Target, a bacterial DUF397 domain-containing protein (possibly just one domain of it): MADHKHNHSADEVKTATIAETDNFMIWTAEDGEGETTYNLELGNVTLHFFKEEWDEFLKLVRSIKK

Starting binder, an antibody Fv with heavy and light variable domains: VH: QVQLVQSGAEVKKPGSSVKVSCKASGGSVSSYYISWVRQAPGQGLEWMGWINLRVGIKNYAQKFQGRVIITADESSNTAYMELNSLKSEDTAVYYCAKEDYPVIFGLYVYLGRGFDIWGQGTMVTVSS VL: DIVLTQTPLSLPVSLGDQASISCRSSQSHLLSNGNTVVHWYLQKPGQSPKLLIYKNSNRASGVPDRFSGSGSGTDFTLKISRVEAEDLGVYFCSQVGRQILSTFGAGTKLELK

In silico complex, binder last:
């Protein structure tokens, strides 16, 4: 496991909106160490995913049957 | 009980920078969203930005983008706000404030519970 | 950016009066159930703000039940059923917008007539 010291992340975090609907949004935050957090914003609630959890969530979404 | 204790008042010249500290006690600074809010004399509250150290993310109000840097240091249990290129209109009391968040099955979740603990405020005066 | 408009800016009262403070958000649409997150704070003279109501209607710890919050969509109200001397000060509403970006209303000063 890489040693990530969040308390010394003095670098600016780069944010970007990568998807949105009228009420839902997915935005990313990339820290100075190149790690990306995926933020699922459902109105007033936001879930923060690291990459591994995000990939599993996407796997779930892609498995939706019509 | 959680407390946020801020650094002392500062007098600055235009064009300089200020860095205000906010030390947490009774809790870990990484367990919160730490926001910075300022209040010019006789005026209302102006939100500046936040940091969540544990998640490793932060965001700023558009007005302060490019001038403010919010950081935190887990070893000292302290959050910081640095404001650059100071102008006379930056004269204000600067507050830090916390917002809790749960961890649910390893996910950090923002629930929007409001700023329940505030620091005592730090007066920053910008004058020539 | 979200703009929160508070009315009135000054609210003179006598002790024992009922008081009502309004907060209107410039952001007009959310989920079909109309849930927006608005918080209310009281700042007494010389003090830091203190949380009164969170998520529209929930009283923070230690806040008396004479305070109540309501509203949905873009319109929110803080009510005080019987104003006491300790309730005097400036009331601020706040809202969390997209990407967890907060904003405050301009404040309503609750003061004696």
């Amino acid at each position: 496991m890489a040693d990530h010291k969040h308390n010394h992340s003095a670098d600016e975090v780069k944010t970007a909106t990568i998807a949105e609907t009228d009420n839902f949004m997915i935005w990313t935050a990339e820290d100075g160490e190149g790690e990306t957090t995926y933020n699922l914003e459902l109105g007033n609630v936001t879930l923060h995913f690291f990459k591994e959890e995000w990939d599993e969530f996407l796997k779930l979404v892609r498995s939706i049957k019509k | 009980q959680v407390q946020l204790v801020q650094s002392g008042a500062e007098v600055k010249k235009p064009g300089s920078s200020v860095k205000v500290s906010c030390k947490a006690s009774g809790g870990s600074v990484s367990s919160y969203y730490i926001s910075w809010v300022r209040q010019a004399p006789g005026q209302g509250l102006e939100w500046m930005g936040w940091i969540n150290l544990r998640v490793g993310i932060k965001n700023y109000a558009q007005k302060f983008q490019g001038r403010v840097i919010i950081t935190a240091d887990e070893s000292s249990n302290t959050a910081y706000m640095e404001l650059n290129s100071l102008k006379s209109e930056d004269t204000a009391v600067y507050y830090c404030a916390k917002e809790d968040y749960p961890v649910i099955f390893g996910l950090y979740v923002y629930l929007g519970r409001g700023f329940d603990i505030w620091g005592q405020g730090t007066m920053v005066t910008v004058s020539s | 950016d979200i703009v929160l408009t508070q009315t009135p800016l000054s609210l003179p009262v006598s002790l024992g009066d009922q008081a009502s403070i309004s907060c209107r958000s410039s952001q007009s649409h959310l989920l079909s159930n109309g849930n927006t997150v608005v918080h209310w704070y009281l700042q007494k003279p010389g003090q830091s703000p203190k949380l009164l109501i969170y998520k529209n209607s929930n009283r923070a710890s230690g806040v008396p039940d004479r305070f109540s919050g309501s509203g949905s969509g873009t319109d929110f109200t803080l009510k005080i059923s019987r104003v006491e001397a300790e309730d005097l000060g400036v009331y601020f509403c706040s809202q969390v917008g997209r990407q967890i970006l907060s904003t405050f209303g301009a404040g309503t000063k609750l003061e004696l007539k």

Residues are numbered sequentially along each chain, without an antibody numbering scheme. All structures and binding outcomes here came from computer prediction, and none was measured in the lab.

The site lay mostly on the target's strands. In the starting model, heavy-chain CDR-H3 ran alongside one of them, with Tyr108 and Tyr110 forming backbone-to-backbone hydrogen bonds to target His48 and Thr46. Heavy-chain CDR-H2 rested on target Val13, Trp27, Ala29, Thr37 and His48. Light-chain CDR-L3 reached target Thr17, Glu20, Met25, Trp27, Glu41 and Thr46, while CDR-L1 met the target's loop residues Asn23 and Asn44. This design served as the current lead at the outset.

The first step was heavy-chain Val109Thr. The valine sat in CDR-H3, between the backbone-bonded tyrosines, and only grazed target Val45, Thr46, Leu47 and His48. What this variant did to predicted binding, relative to the current lead, was reduce it sharply. No reliable pose emerged. Threonine is about the size of valine but trades a methyl for a hydroxyl, so the likely trouble was a polar group beside the target's greasy Val45 and Leu47.

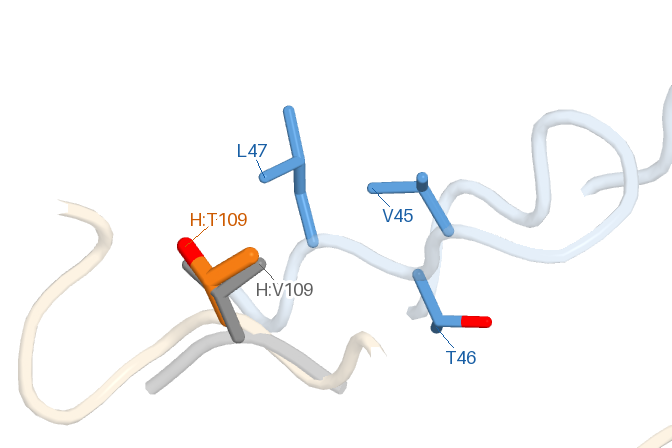
Heavy-chain Val109Thr beside target Val45, Thr46 and Leu47, with the old side chain in gray, the new one in orange and target residues in blue. These views use one predicted model apiece and draw its polar contacts as dashes; the description keeps to bonds found in a majority of the models.

The next step paired heavy-chain Arg54Lys + light-chain Gln99Pro. Arg54, in CDR-H2, just brushed target Phe50. Gln99, in CDR-L3, hydrogen-bonded to target Thr17, lay against Trp27 and made a backbone hydrogen bond to Glu41. Set against the current lead, the variant was a far weaker binder in the model. Lys54 made only glancing contacts with target His4, Asn7 and Phe50. Pro99 still touched Trp27 but lost the hydrogen bonds, and its neighbor Ile100 slipped off Trp27. Proline has neither a polar side chain nor a backbone NH to donate, which made it the natural suspect, though this step could not separate the two replacements.

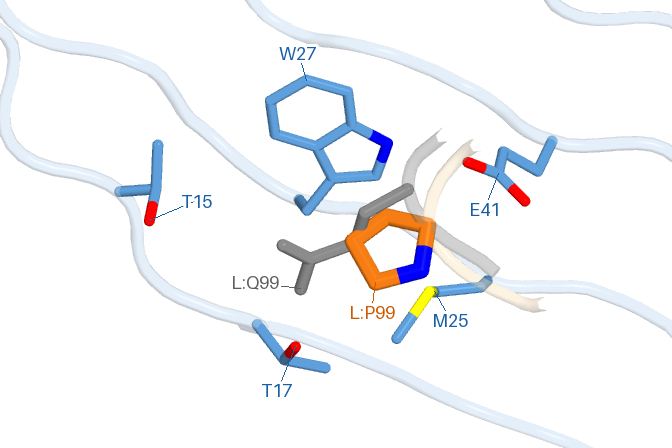
Light-chain Gln99Pro with target Thr15, Thr17, Met25, Trp27 and Glu41.

Heavy-chain Leu107Thr changed a CDR-H3 leucine that nestled against target Phe49 and the helix residue Glu53. Modelling it suggested poorer binding to the target. The threonine touched target Leu47 instead, giving up the leucine's partners. A shorter, more polar side chain probably could not cover the phenylalanine ring, and new contacts elsewhere, including a backbone hydrogen bond from light-chain Ser32 to target Asn23, did not compensate.

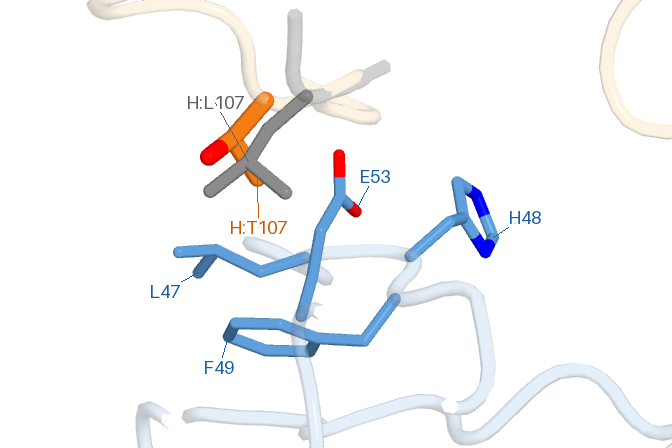
Heavy-chain Leu107Thr with target Leu47, His48, Phe49 and Glu53.

Then came heavy-chain Ile57Ala, in CDR-H2, where the isoleucine lay across target Ala29, Thr37 and His48. Engineered into the current lead, this replacement loosened predicted binding. Alanine only skimmed target Val13 and Ala29. Heavy-chain Val55 gained a backbone hydrogen bond to target Thr37, but the loss of nonpolar bulk apparently mattered more. Where the target offers small residues such as alanine and threonine, the binder may have to supply the volume.

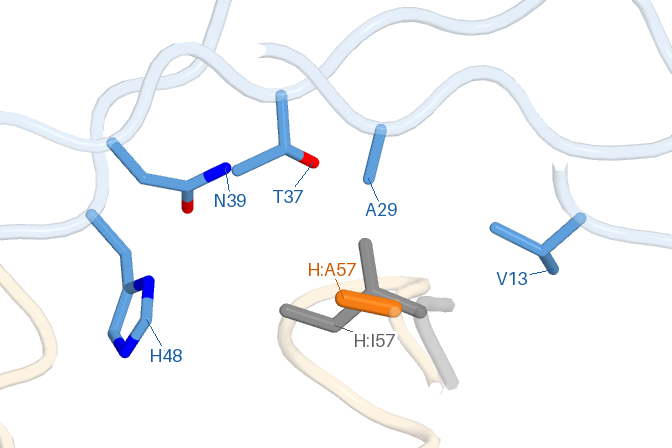
Heavy-chain Ile57Ala with target Val13, Ala29, Thr37, Asn39 and His48.

Heavy-chain Tyr33Asn + Arg54Leu altered CDR-H1 and CDR-H2 together. Tyr33 hydrogen-bonded to target His48, and Arg54 had its faint contact with Phe50. The effect on computed binding, relative to the current lead, was a steep drop. The complex had no trustworthy pose from which to read new contacts. Asparagine may have been too short to reach His48, or leucine may have suited position 54 badly, and either could have contributed.

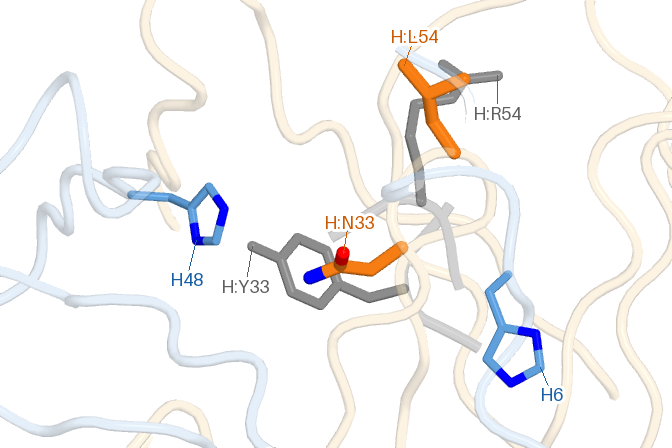
Heavy-chain Tyr33Asn + Arg54Leu with target His6 and His48.

Light-chain Gln99Lys returned to the glutamine that engaged target Thr17, Trp27 and Glu41. Compared with the current lead, this variant was predicted to be a stronger binder. Lysine kept the Trp27 contact and the backbone hydrogen bond to Glu41, and now both leaned on and hydrogen-bonded to target Thr15, in place of Thr17. Its long chain could plausibly lie along the tryptophan while delivering a donor to the threonine, and its positive charge may have suited this acidic target. Heavy-chain Trp50 lost touch with target Trp27, as did Ile57 with His48. Even so, the variant became the current lead.

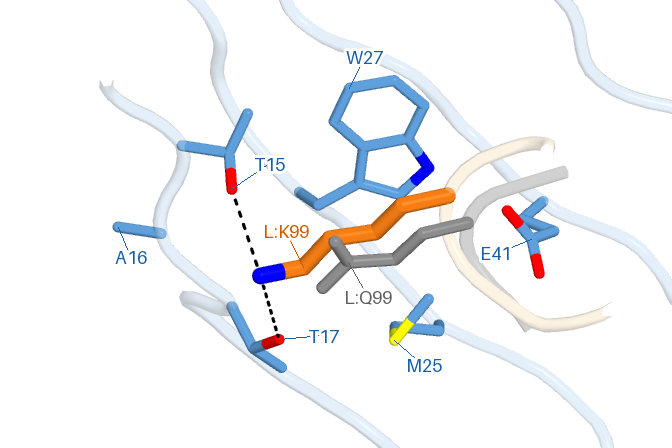
Light-chain Gln99Lys with target Thr15, Ala16, Thr17, Met25, Trp27 and Glu41.

Heavy-chain Lys58Arg exchanged a CDR-H2 residue that, in the current lead, rested on target Val13. The calculation suggested essentially unchanged binding. Arginine rested on the same valine, and heavy-chain Trp50 regained its contact with target Trp27. Both residues offer a long stalk with a positive tip, so they probably did the same job. The current lead kept its lysine.

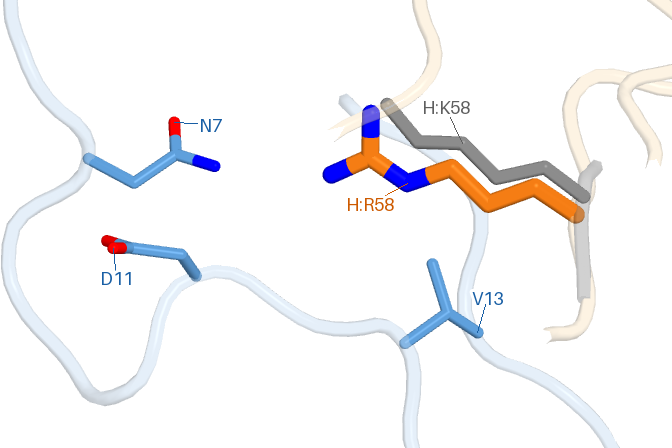
Heavy-chain Lys58Arg with target Asn7, Asp11 and Val13.

In CDR-L1, light-chain Leu31Phe enlarged a side chain that sat against target Asn23. Built into the current lead, it left modelled binding about where it was. Phenylalanine held on to Asn23 and also reached target Phe24, while heavy-chain Trp50 again met target Trp27. This edge of the site seemed to have room for a ring without rewarding it, and the leucine stayed.

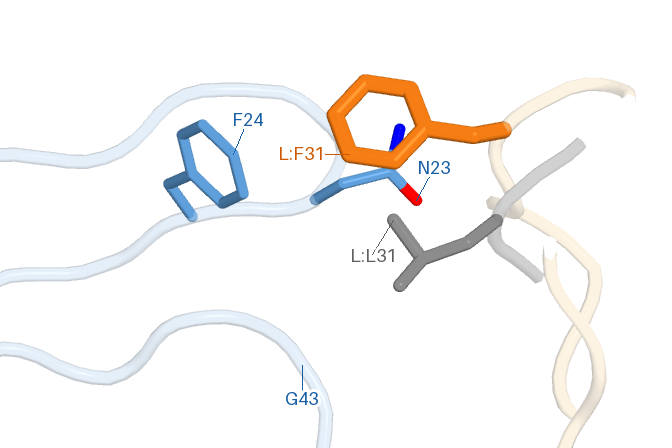
Light-chain Leu31Phe with target Asn23, Phe24 and Gly43.

Heavy-chain Val109Gln revisited the CDR-H3 valine, now in light contact with target Val45, Thr46 and Leu47. What it did to predicted binding, relative to the current lead, was cut it severely. As with threonine, no dependable pose was found. One polar substitute had been similar in size and the other longer, which suggested that the position needed nonpolar character. The valine may also have helped hold the loop in the shape required for pairing with the target's strand.

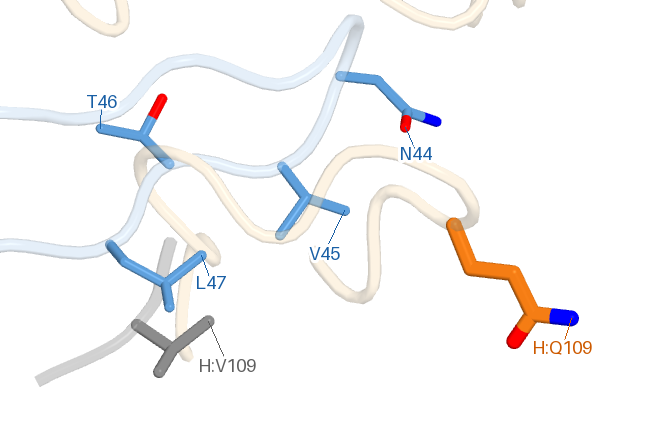
Heavy-chain Val109Gln, laid onto the earlier design's pose, with target Asn44, Val45, Thr46 and Leu47.

Heavy-chain Leu107Phe + Tyr110Gly changed the same stretch of CDR-H3. Leu107 contacted target Phe49 and Glu53, while Tyr110 lay over Thr46 and bonded to it backbone to backbone. Against the current lead, the pair made a much weaker binder in the prediction, again without a credible pose. Glycine can still form backbone hydrogen bonds, but it removes the ring and makes a strand floppier. Phenylalanine might also have crowded position 107, so the blame could not be assigned.

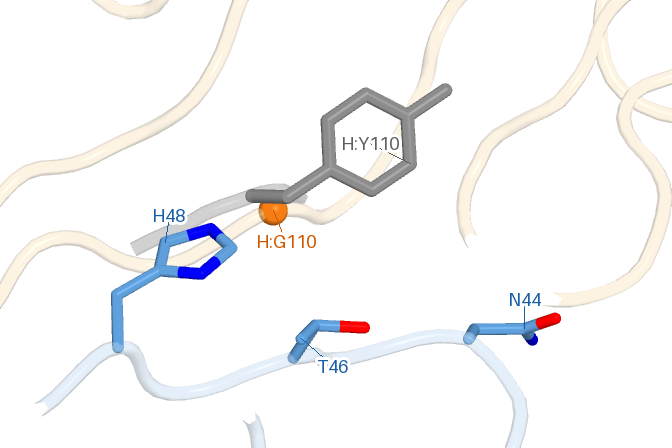
Heavy-chain Tyr110Gly with target Asn44, Thr46 and His48.

Heavy-chain Leu53Val + Arg113Asn involved a CDR-H2 residue and a CDR-H3 residue, neither in steady contact with the target. Modelling the pair suggested better binding. The new residues made no steady contact either, so the interface did not explain the gain. An indirect effect on loop shape was possible, but neither replacement was tested alone. Both were carried into the current lead, alongside light-chain Lys99.

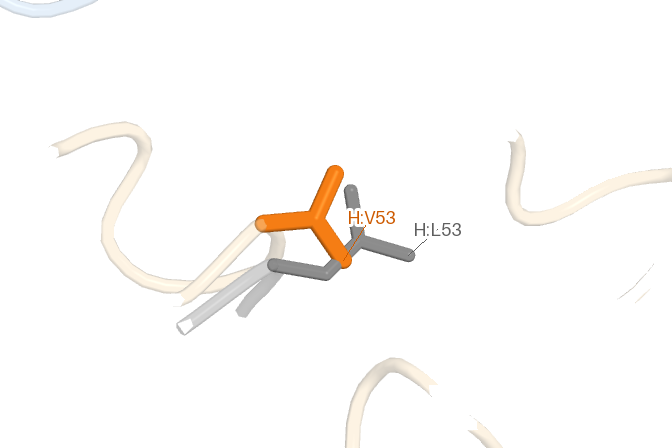
Heavy-chain Leu53Val, with no target residue near enough to be drawn.

Heavy-chain Pro102Ala replaced a CDR-H3 proline that had no persistent target partner. Introduced into the current lead, it roughly preserved predicted binding. Alanine likewise stayed clear of the target, and the loop apparently did not depend on the proline's rigidity. The replacement was not kept.

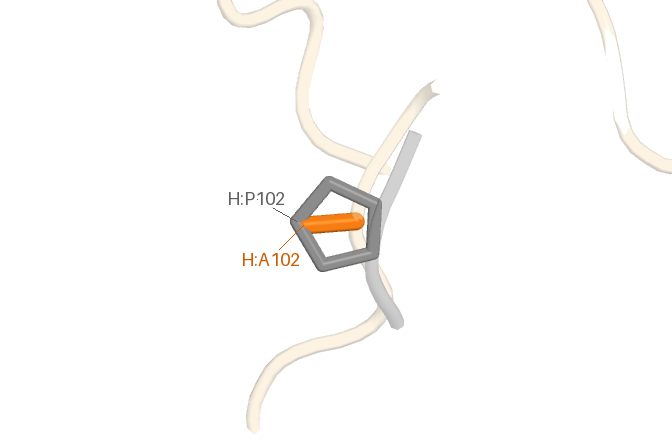
Heavy-chain Pro102Ala, with no target residue within drawing range.

Heavy-chain Arg54Lys was then tried by itself, at the position that brushed target Phe50. Its effect on computed binding, relative to the current lead, was essentially nothing. Lysine grazed Phe50 just as arginine had, and the arginine stayed. This pointed further toward light-chain Gln99Pro as the cause of the earlier large loss, although the surrounding design had changed since then.

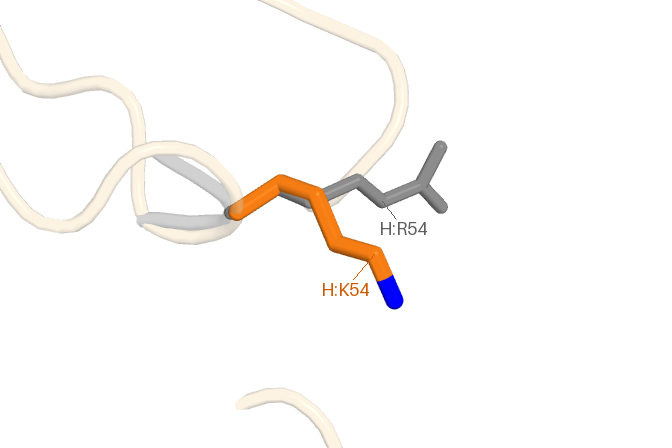
Heavy-chain Arg54Lys, shown without target residues because none is close enough.

Heavy-chain Arg54Lys + Tyr101Phe combined that replacement with one at a CDR-H3 tyrosine lacking any steady target contact. Set against the current lead, this variant was a weaker predicted binder. Lys54 still grazed target Phe50, Phe101 faintly touched His48, and heavy-chain Val109 settled against target Leu47. Because Arg54Lys alone had been neutral in the same design, Tyr101Phe was the likely cause. The contacts did not show why, but the missing hydroxyl may have supported the antibody's own loop structure.

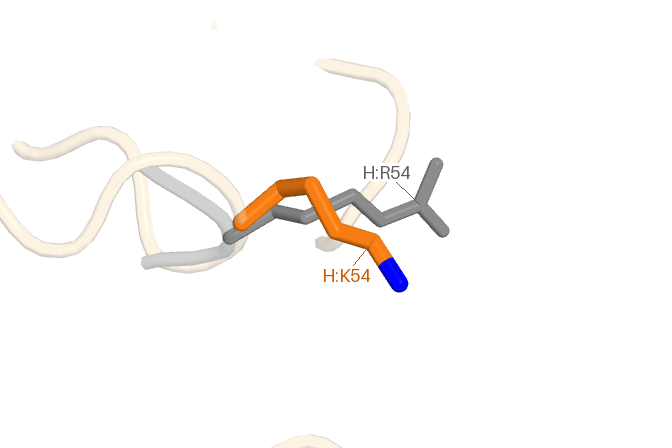
The heavy-chain Arg54Lys replacement, with no target residue close enough to appear.

Light-chain Asn33Asp put a negative charge at a CDR-L1 position with no lasting target contact. The model suggested binding about equal to the current lead's. Aspartate found no steady partner, although neighboring light-chain Ser32 gained a hydrogen bond to target Asn23. The charge was presumably too far from the target to matter, and the asparagine remained.

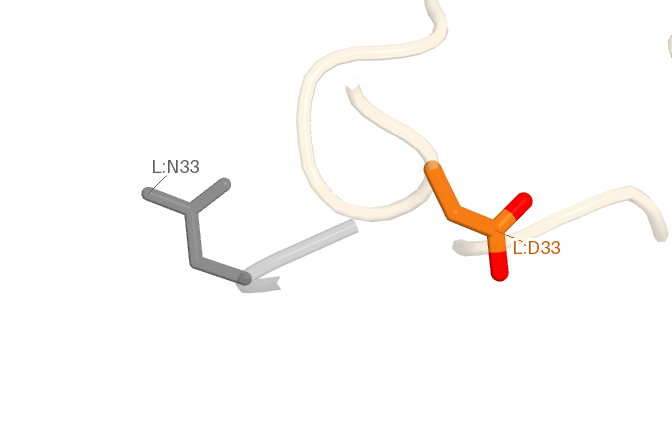
Light-chain Asn33Asp, with the old binder laid onto the new pose and no target residue near enough to draw.

The best design overall carried light-chain Gln99Lys and heavy-chain Leu53Val + Arg113Asn: VH: QVQLVQSGAEVKKPGSSVKVSCKASGGSVSSYYISWVRQAPGQGLEWMGWINVRVGIKNYAQKFQGRVIITADESSNTAYMELNSLKSEDTAVYYCAKEDYPVIFGLYVYLGNGFDIWGQGTMVTVSS VL: DIVLTQTPLSLPVSLGDQASISCRSSQSHLLSNGNTVVHWYLQKPGQSPKLLIYKNSNRASGVPDRFSGSGSGTDFTLKISRVEAEDLGVYFCSQVGRKILSTFGAGTKLELK

It was predicted to bind far better than the starting antibody, with a confidently modelled interface. In that model, light-chain Lys99 hydrogen-bonded to both target Thr15 and Thr17. Heavy-chain Lys58 formed a salt bridge with target Asp11, which the heavy-chain framework residues Tyr60 and Ile69 also contacted.

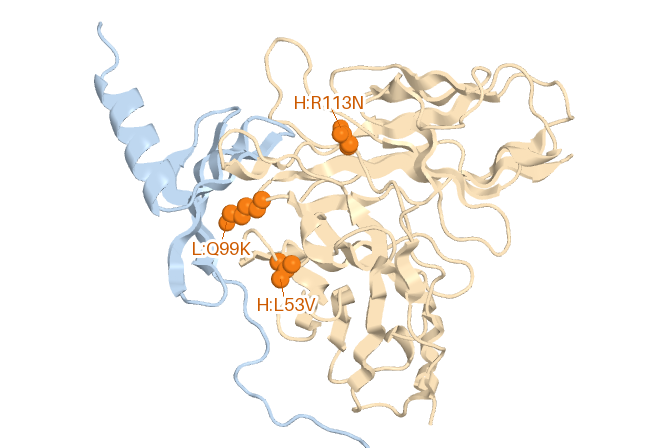
The whole final complex, with the target in pale blue, the binder in pale orange and side chains that differ from the start as orange spheres.

For this target, the predictions favored a CDR-H3 that paired with the strand at Thr46 and His48 through heavy-chain Tyr110 and Tyr108. Alongside that pairing, they preferred valine at heavy-chain 109, leucine at 107 against target Phe49, and isoleucine at 57 over target Ala29 and Thr37. At light-chain 99 they favored lysine, long enough to lie on target Trp27 and donate hydrogen bonds to the nearby threonines. Heavy-chain Tyr33 at target His48, light-chain Arg98 at Glu20 and light-chain Ile100 at Trp27 completed the interface, though none was tested alone.

Away from the contacts, the predictions favored keeping heavy-chain Tyr101 and the Val53 and Asn113 pair. They tolerated lysine or arginine at heavy-chain 54 and 58, and leucine or phenylalanine at light-chain 31. They argued against polar residues at heavy-chain 109, against shrinking 57 or 107 and, less certainly, against proline at light-chain 99 or stripping the ring from heavy-chain 33 or 110.